# Mutating a nanobody against a DNA primase

The target is DNA primase from Rhodobacterales.

Target sequence: MRPMLIAAFCLLPVMAVAENPMCAPTGEIVALAVEARKSGEEGPAAITAITAEMTGDVALYAPAVQPLVDWVYSLDEAQLAEDVAGSYVTQCEAQ

Starting nanobody, numbered sequentially along the chain: EVQLLESGGGEVQPGGSLRLSCAASGFTVSESTMSWYRQAPGKQREWVSVIDPEGRTEYAESVKGRFTISRDNAKNTLYLQMSSLRAEDTAVYYCVRLTVNRSPGGVNLSSYWGQGTLVTVKP

Predicted complex (target, then binder):
Amino acid sequence: MRPMLIAAFCLLPVMAVAENPMCAPTGEIVALAVEARKSGEEGPAAITAITAEMTGDVALYAPAVQPLVDWVYSLDEAQLAEDVAGSYVTQCEAQ
Amino acid sequence: EVQLLESGGGEVQPGGSLRLSCAASGFTVSESTMSWYRQAPGKQREWVSVIDPEGRTEYAESVKGRFTISRDNAKNTLYLQMSSLRAEDTAVYYCVRLTVNRSPGGVNLSSYWGQGTLVTVKP
């Protein structure tokens, strides 16, 4: 059914709001997690601090803070030196 | 098949208490990041609380100190204990499972939502 609407790409009302809209705000969570880890913040403290910054429209994504911080804190130093947030967003948007 | 069945909503007076339940099937609650969201009529959805597989919890500032998220792993059920209820807590409350898949290049996130249960705090 959805492929039948391809001709009206700009106006597809059945496109889920969550298809790609999470990538930018969850990418910002990743960027904050990287900053916290580089500054020496403990993982649990980073989760609490970043969750407290989730206000307005981005608060919708607060449940992602815990798993994204845990993932960032599992990276080795070579991985952490890369553009982690940018790579996350690129991969998220390619989904 | 994944199912989330919320219950326990109803009418309550300001200052009152209510416990919401979310019976889950098709997955193990204790192995997922589980959360509550709510949506008042005509408003955007709002995150309320989250519990992760390790039992860590977080709360939206508007409910902190008044709401408690918990789970009963033997019953595969998520709970939201609400107290000191206010008119602004009136909303449809949703149980949500967040699925997180790790890979060498990153993580993937997706969510599954229940049908919701209505909480009405009478003026």

All structures and binding effects here are computed predictions, untested by experiment.

1. The first mutant combines R102W and G106P in the binder's CDR3. In the starting design, our first incumbent, R102 rests against target W71, while G106 grazes target W71 and Q91. Relative to the incumbent, this mutant is predicted to bind worse. W102 meets target D70, W71 and S74, and P106 meets target W71, Y88 and Q91. The broader contact does not explain the loss, though proline may constrain the loop unfavorably. Neither mutation is kept.

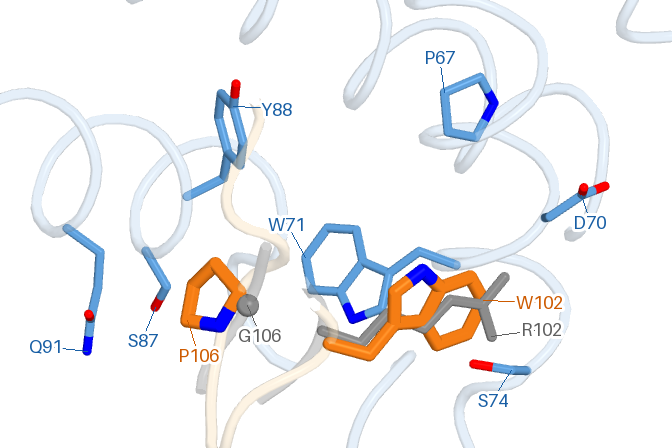
R102W and G106P near target D70, W71, S74, Y88 and Q91, with old side chains gray, new ones orange and target residues blue. Here and below, any dashes link polar atoms that lie close in one sampled model; a bond that most other predictions lack is treated as absent in the text.

2. G106F and S111F place aromatic rings in CDR3. G106 only brushes target W71 and Q91, and S111 has no steady partner. The predicted result is a tighter binder than the incumbent. F106 lies against target Q91, and F111 reaches target M22 and Y61. The rings plausibly bury surface that the small residues leave exposed, although their contributions cannot be separated. This mutant becomes the incumbent.

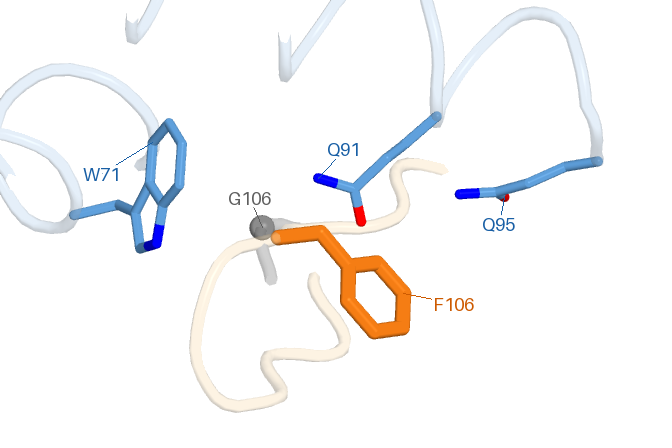
G106F beside target W71, Q91 and Q95.

3. T33S in CDR1 comes with L98W in CDR3. T33 touches target P63, and L98 covers target P63 and A64. The mutant is predicted to lose a great deal of affinity and is discarded. S33 only skims target P63 and Q66, while W98 adds target Y61 to leucine's contacts. Binder F111 loses Y61, and binder L109 trades target T26 for P67, suggesting that the bulky indole displaces its neighbors.

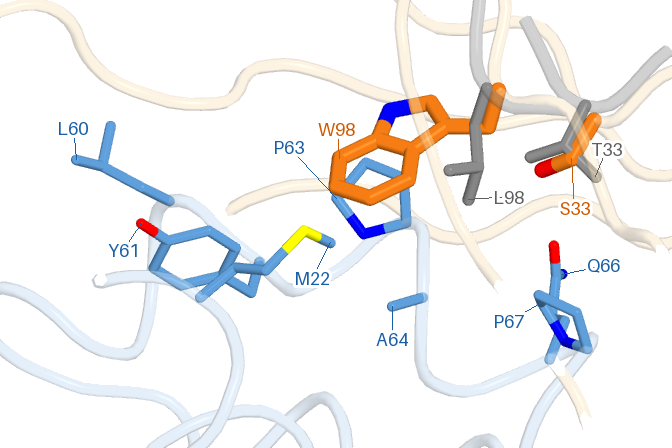
L98W and T33S around target Y61, P63, A64 and Q66.

4. Next come S35W and R102F. Binder S35 sits against target P63, and R102 contacts target W71 while hydrogen-bonding to S74. With these mutations, predicted binding drops steeply, and the incumbent stays. The mutant cannot be placed reliably on the target, so its contacts are unknown. Tryptophan may be too large for the space beside P63, and phenylalanine cannot supply arginine's side-chain hydrogen bond.

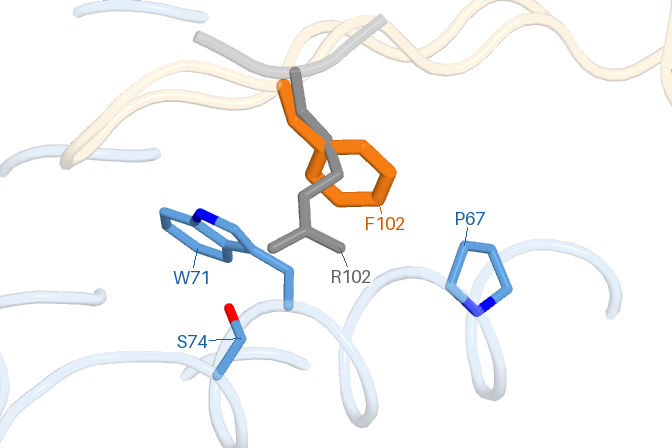
R102F with target P67, W71 and S74.

5. V29I alters a CDR1 residue with no lasting target contact, and D52N alters a CDR2 residue lying against target Q66. Relative to the incumbent, the mutant is expected to bind about the same. I29 stays out of contact, N52 hydrogen-bonds to Q66, and binder S103 gains a backbone hydrogen bond to target W71. Losses may offset these gains: binder R56 gives up its salt bridge to target D70, and binder T33 and F106 slip off target P63 and Q91, respectively. The incumbent is retained.

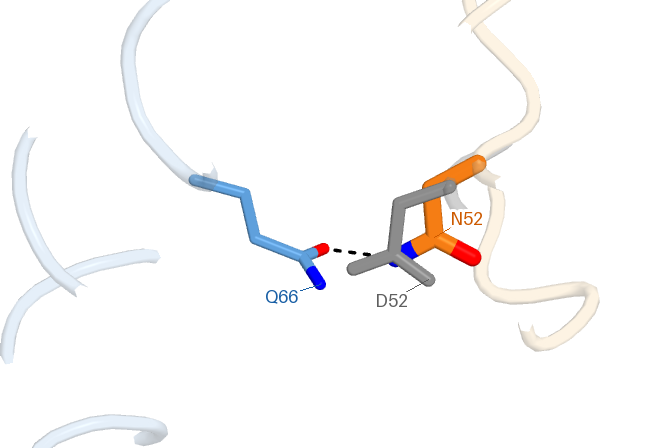
D52N next to target Q66.

6. F106G restores the original glycine, and V107Y enlarges its neighbor. In the incumbent, F106 touches target Q91, and V107 nestles against target W71 and Y88. This binder is modeled as looser and is set aside. G106 only brushes W71. Y107 contacts target P67, L68 and W71 and hydrogen-bonds to the P67 backbone, but lacks valine's contact with Y88. Either the missing ring at 106 or the shifted packing at 107 could be responsible.

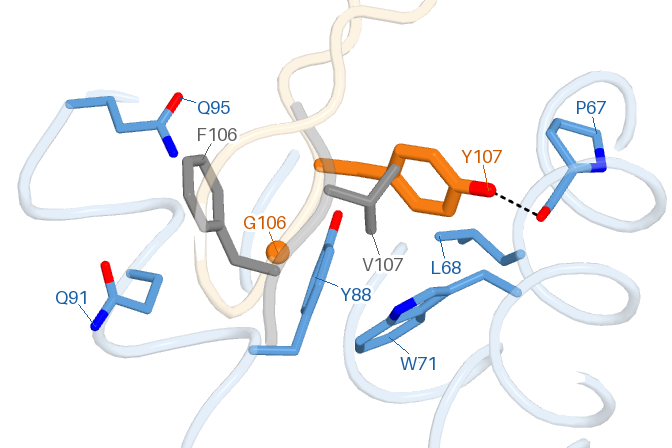
V107Y and F106G among target P67, L68, W71, Y88 and Q91.

7. F106S and F111I replace the rings that contact target Q91 and target M22 and Y61, respectively. The mutant is expected to lose affinity, so both phenylalanines stay. S106 makes a backbone hydrogen bond to target W71, I111 retains M22 and Y61, and binder R56 loses its salt bridge to target D70. The smaller side chains probably bury less surface, which the new hydrogen bond may not repay.

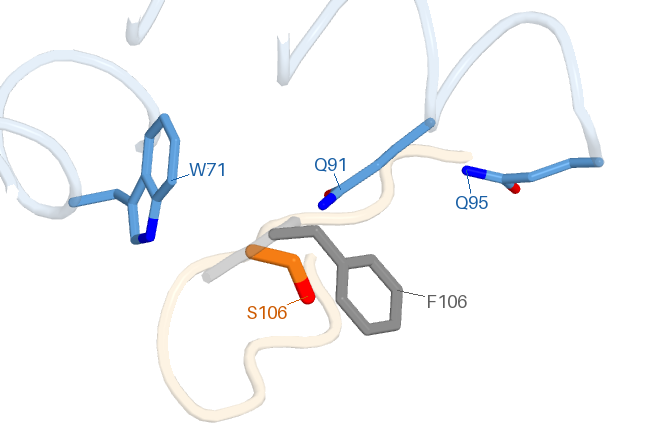
F106S near target W71, Q91 and Q95.

8. E58Y and F106Y introduce tyrosines in CDR2 and CDR3. E58 hydrogen-bonds to target T48 and touches T51, while F106 leans on target Q91. Computed binding stays about level. Y58 exchanges glutamate's contacts for target I47, and Y106 keeps Q91. Both changes may be nearly neutral, or their effects may cancel. Neither is adopted here.

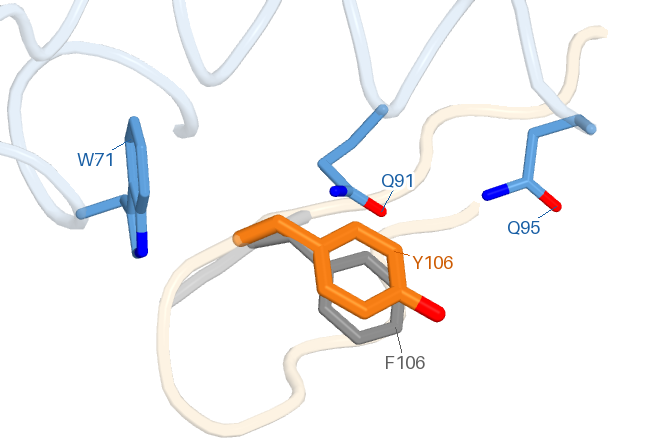
F106Y alongside target W71, Q91 and Q95.

9. F106Y now accompanies S35L. Binder S35 contacts target P63, and F106 contacts target Q91. Relative to the incumbent, this combination is predicted to bind less well, and it is dropped. Y106 holds Q91 and adds a backbone hydrogen bond to target W71. L35 still touches P63, but binder T33 and V50 lose that proline, and binder W47 loses target A62. Leucine seems to crowd a closely fitted patch, as tryptophan may in mutant 4.

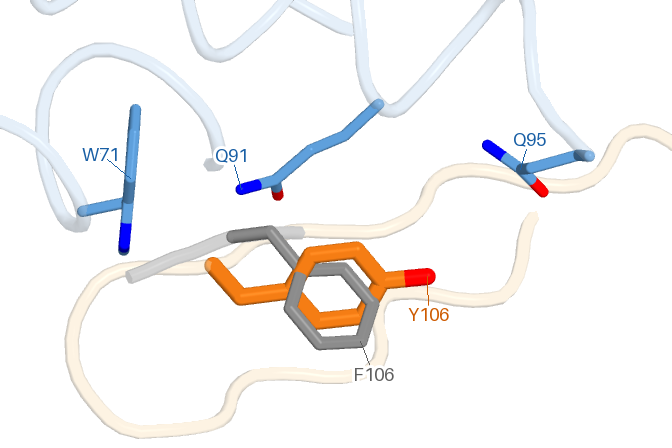
F106Y in this mutant, with target W71, Q91 and Q95.

10. D52G removes a side chain that meets target Q66, and L98E puts a carboxylate where leucine covers target P63 and A64. The binder is expected to be far looser than the incumbent, which stays. It adopts a different pose, with G52 grazing target L60 and E98 touching target M22 and hydrogen-bonding to Y61. Burying a charge against proline and alanine is costly and could drive the shift, though glycine may also loosen CDR2.

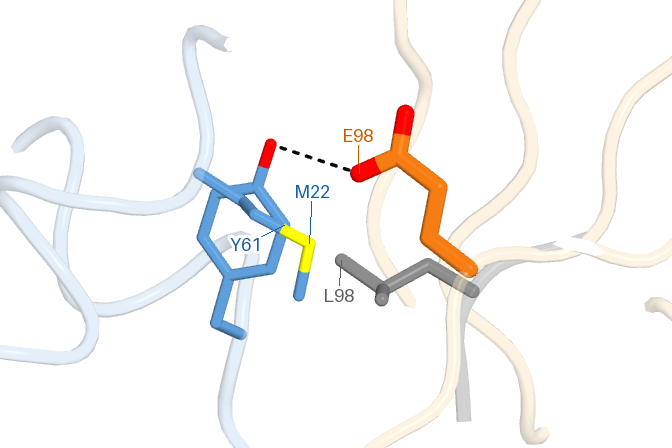
L98E near target M22 and Y61, with the old binder laid onto the new pose.

11. R56S and E58Y remove opposite charges from CDR2. R56 forms a salt bridge with target D70, and E58 hydrogen-bonds to target T48 and touches T51. This mutant gains predicted affinity and becomes the incumbent. S56 has no steady partner, while Y58 spreads across target I47 and T51. Aromatic packing may be worth more here than polar interactions that compete with water. Still, E58Y brings no net gain in mutant 8, so the credit belongs to the pair.

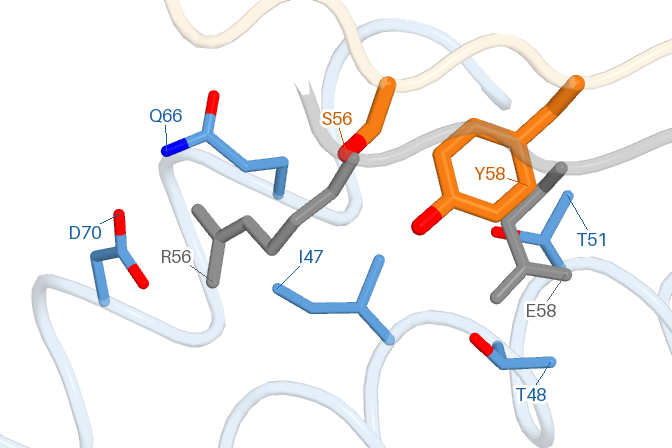
E58Y and R56S with target I47, T48, T51 and D70.

12. F106W and L109Q both change CDR3. F106 rests on target Q91, and L109 lies against target T26 and L68. Modeled binding falls sharply, and neither mutation is kept. W106 makes only glancing contact with target W71, Q91 and Q95. Q109 leaves leucine's partners to touch target M22 and hydrogen-bond to Y88. Binder S103 and V107 gain contacts with target W71 and L68, respectively, apparently too little to replace the lost packing.

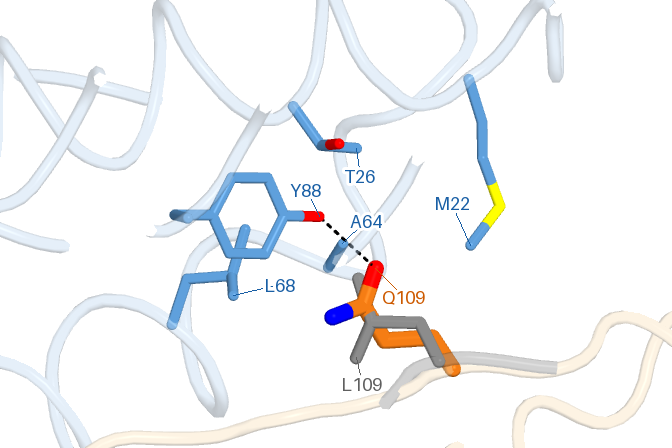
L109Q among target M22, T26, L68 and Y88.

13. P53Y and N108L change residues at the fringe of the interface: P53 skims target Q66, and N108 skims target Q95. Relative to the incumbent, the mutant is predicted to bind about equally well. Y53 lies against Q66 and hydrogen-bonds to target D70, while L108 settles on Q95. Binder D52 and V107 also gain contacts, but binder E54 now sits near the similarly negative D70. That repulsion may cancel the gains. The incumbent is unchanged.

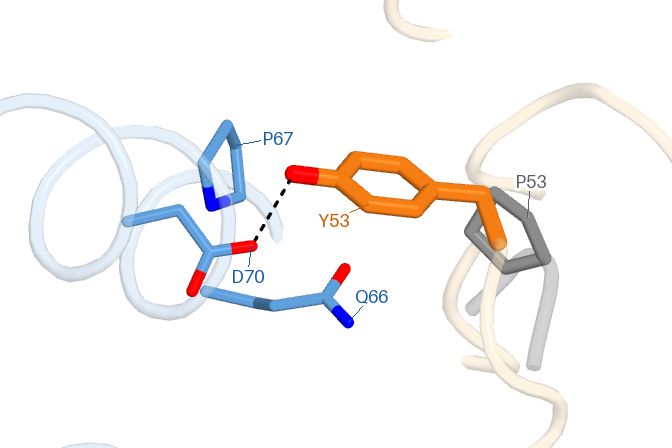
P53Y beside target Q66, P67 and D70.

14. D52N and L109Q are now tried together. D52 only brushes target Q66, whereas L109 contacts target T26 and L68. The computed outcome is a looser binder, which is not kept. N52 hydrogen-bonds to Q66, as do binder E54 and S56, and Q109 retains L68 while bonding to target Y88. Because D52N appears tolerated in mutant 5 and both L109Q mutants fare poorly, suspicion falls on placing a polar amide in leucine's hydrophobic site.

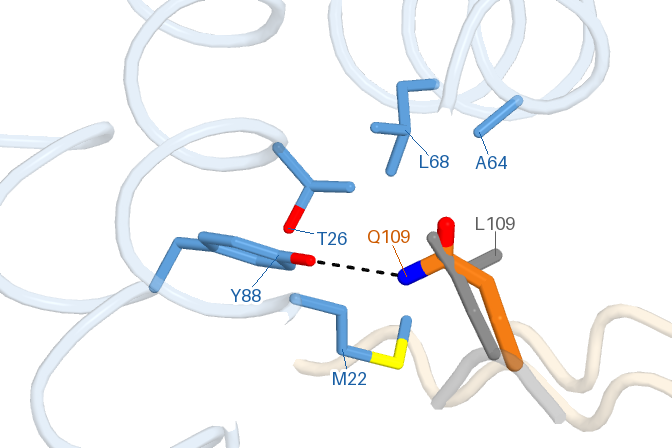
L109Q with target T26, A64, L68 and Y88.

15. V50L and L98W enlarge binder residues that both contact target P63, with L98 also touching target A64. The mutant is predicted to lose much of its affinity, leaving the incumbent in place. No dependable bound arrangement emerges, so there are no new contacts to read. Together with mutant 3, this suggests that these positions have little room for extra bulk.

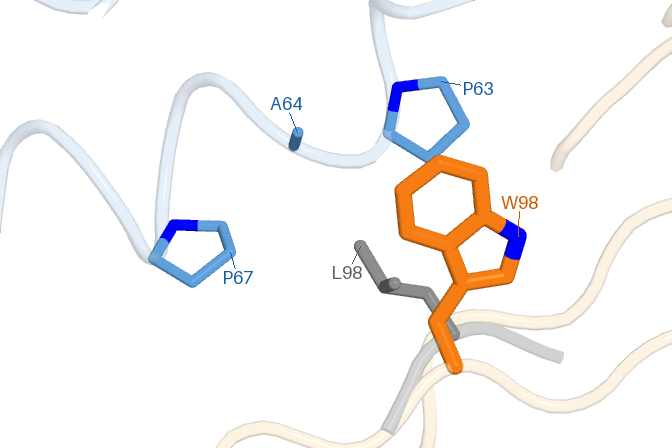
L98W near target P63, A64 and P67.

16. D52Y is paired with G105N. D52 has just a light contact with target Q66, and G105 makes a backbone hydrogen bond to target Q91. Predicted binding rises, and both mutations enter the incumbent. Y52 lies against target P63 and Q66 and hydrogen-bonds to the backbone of A62 and P63, while N105 preserves the bond to Q91. Binder E54 and P104 gain hydrogen bonds to target Q66 and Q79, respectively, although binder S35 and V107 lose some packing. Tyrosine's reach to the target backbone is an appealing explanation, but no mutant isolates it.

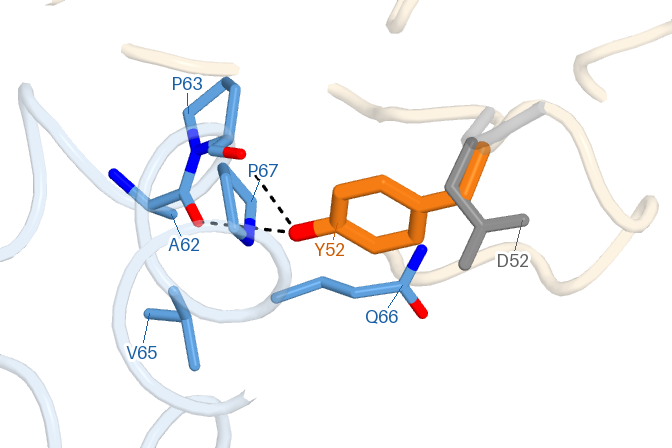
D52Y beside target A62, P63 and Q66.

17. E54D shortens a side chain that hydrogen-bonds to target Q66, and F106L replaces a ring that now touches target Y88, Q91, C92 and Q95. Relative to the incumbent, this mutant is expected to bind much the same and is not adopted. D54 keeps its bond, while L106 retains only Q91. Compensation may come from binder Y52 reaching target P67, binder S56 bonding to Q66, and binder V107 regaining Y88.

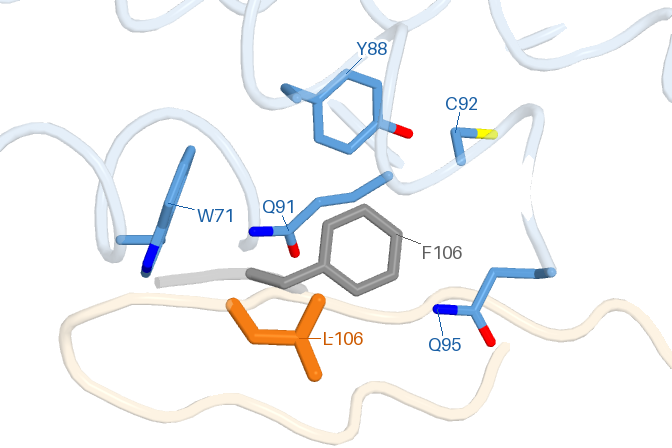
F106L among target Y88, Q91, C92 and Q95.

18. T33V and L98K change a threonine that grazes target P63 and the leucine covering target P63 and A64. The binder is predicted to be far looser than the incumbent and is rejected. Its placement on the target is too uncertain to assign contacts. Valine is close to threonine in size, so the likelier cause is lysine's charge on a nonpolar patch, echoing glutamate in mutant 10.

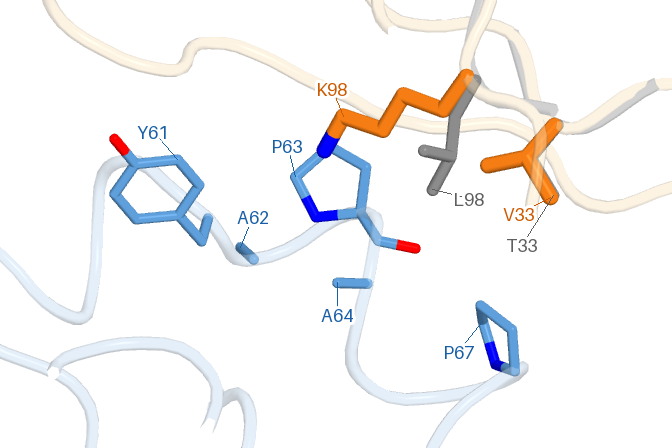
L98K and T33V near target P63 and A64, with the mutant laid onto the earlier design's pose.

19. Y52S and F106V exchange aromatic residues for smaller ones. Y52 contacts target P63 and Q66 and bonds to the backbone of A62 and P63, while F106 spans target Y88, Q91, C92 and Q95. The mutant is expected to lose affinity, so the incumbent stands. S52 merely brushes Q66, and V106 keeps only Q91. Binder W47 and Y58 lose target T51 and T48, respectively. Renewed packing by binder T33, S35 and V107 seems insufficient to compensate.

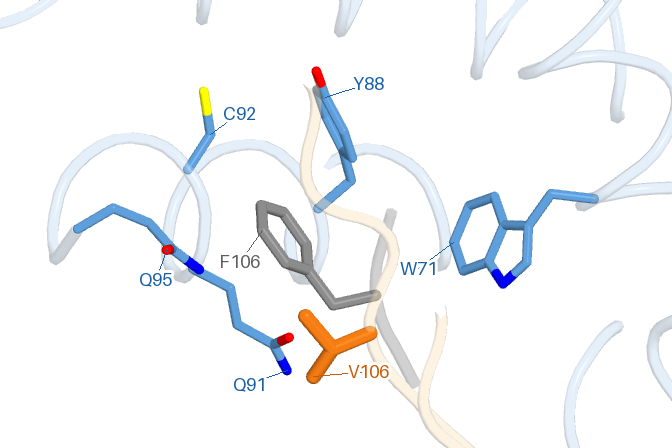
F106V with target Y88, Q91, C92 and Q95.

The best design overall is mutant 16, which carries D52Y, R56S, E58Y, G105N, G106F and S111F. It is predicted to bind far better than the starting nanobody, with a confidently modeled interface.

Final sequence: EVQLLESGGGEVQPGGSLRLSCAASGFTVSESTMSWYRQAPGKQREWVSVIYPEGSTYYAESVKGRFTISRDNAKNTLYLQMSSLRAEDTAVYYCVRLTVNRSPNFVNLSFYWGQGTLVTVKP

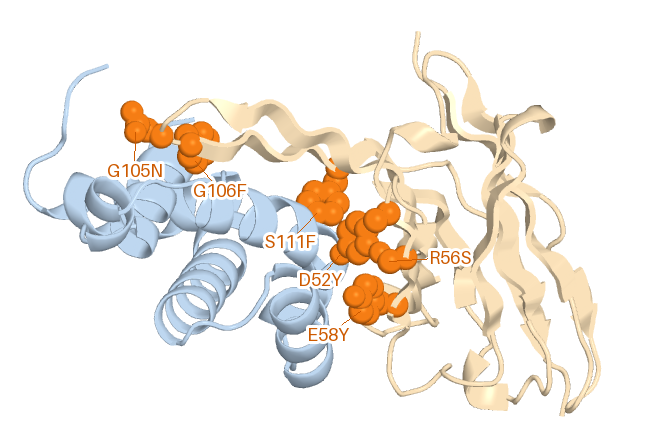
The whole final complex, with the target pale blue, the binder pale orange and side chains that differ from the start as orange spheres.

The predictions favor a close, largely nonpolar fit around target P63, supplied by binder Y37, W47, V50, Y52 and L98. Leucine is preferred at 98, since every mutant with tryptophan or a charge there fares far worse, though each also carries another mutation. Tyrosines at binder 52 and 58 combine packing with hydrogen bonds, the first to the target backbone at A62 and P63 and the second to target T48. The salt bridge to target D70 appears dispensable.

Along CDR3, the predictions favor hydrophobic side chains: V107 against target L68 and W71, L109 against target L68, and F111 against target M22 and Y61. Binder position 106, near target Q91, suits phenylalanine, with tyrosine or leucine apparently tolerated. Binder R102, P104 and N105 add hydrogen bonds to target S74, Q79 and Q91, respectively. The predictions argue against extra bulk at binder 35, 50 and 98, charge at 98, glutamine at 109, and trading snug hydrophobic packing for additional hydrogen bonds.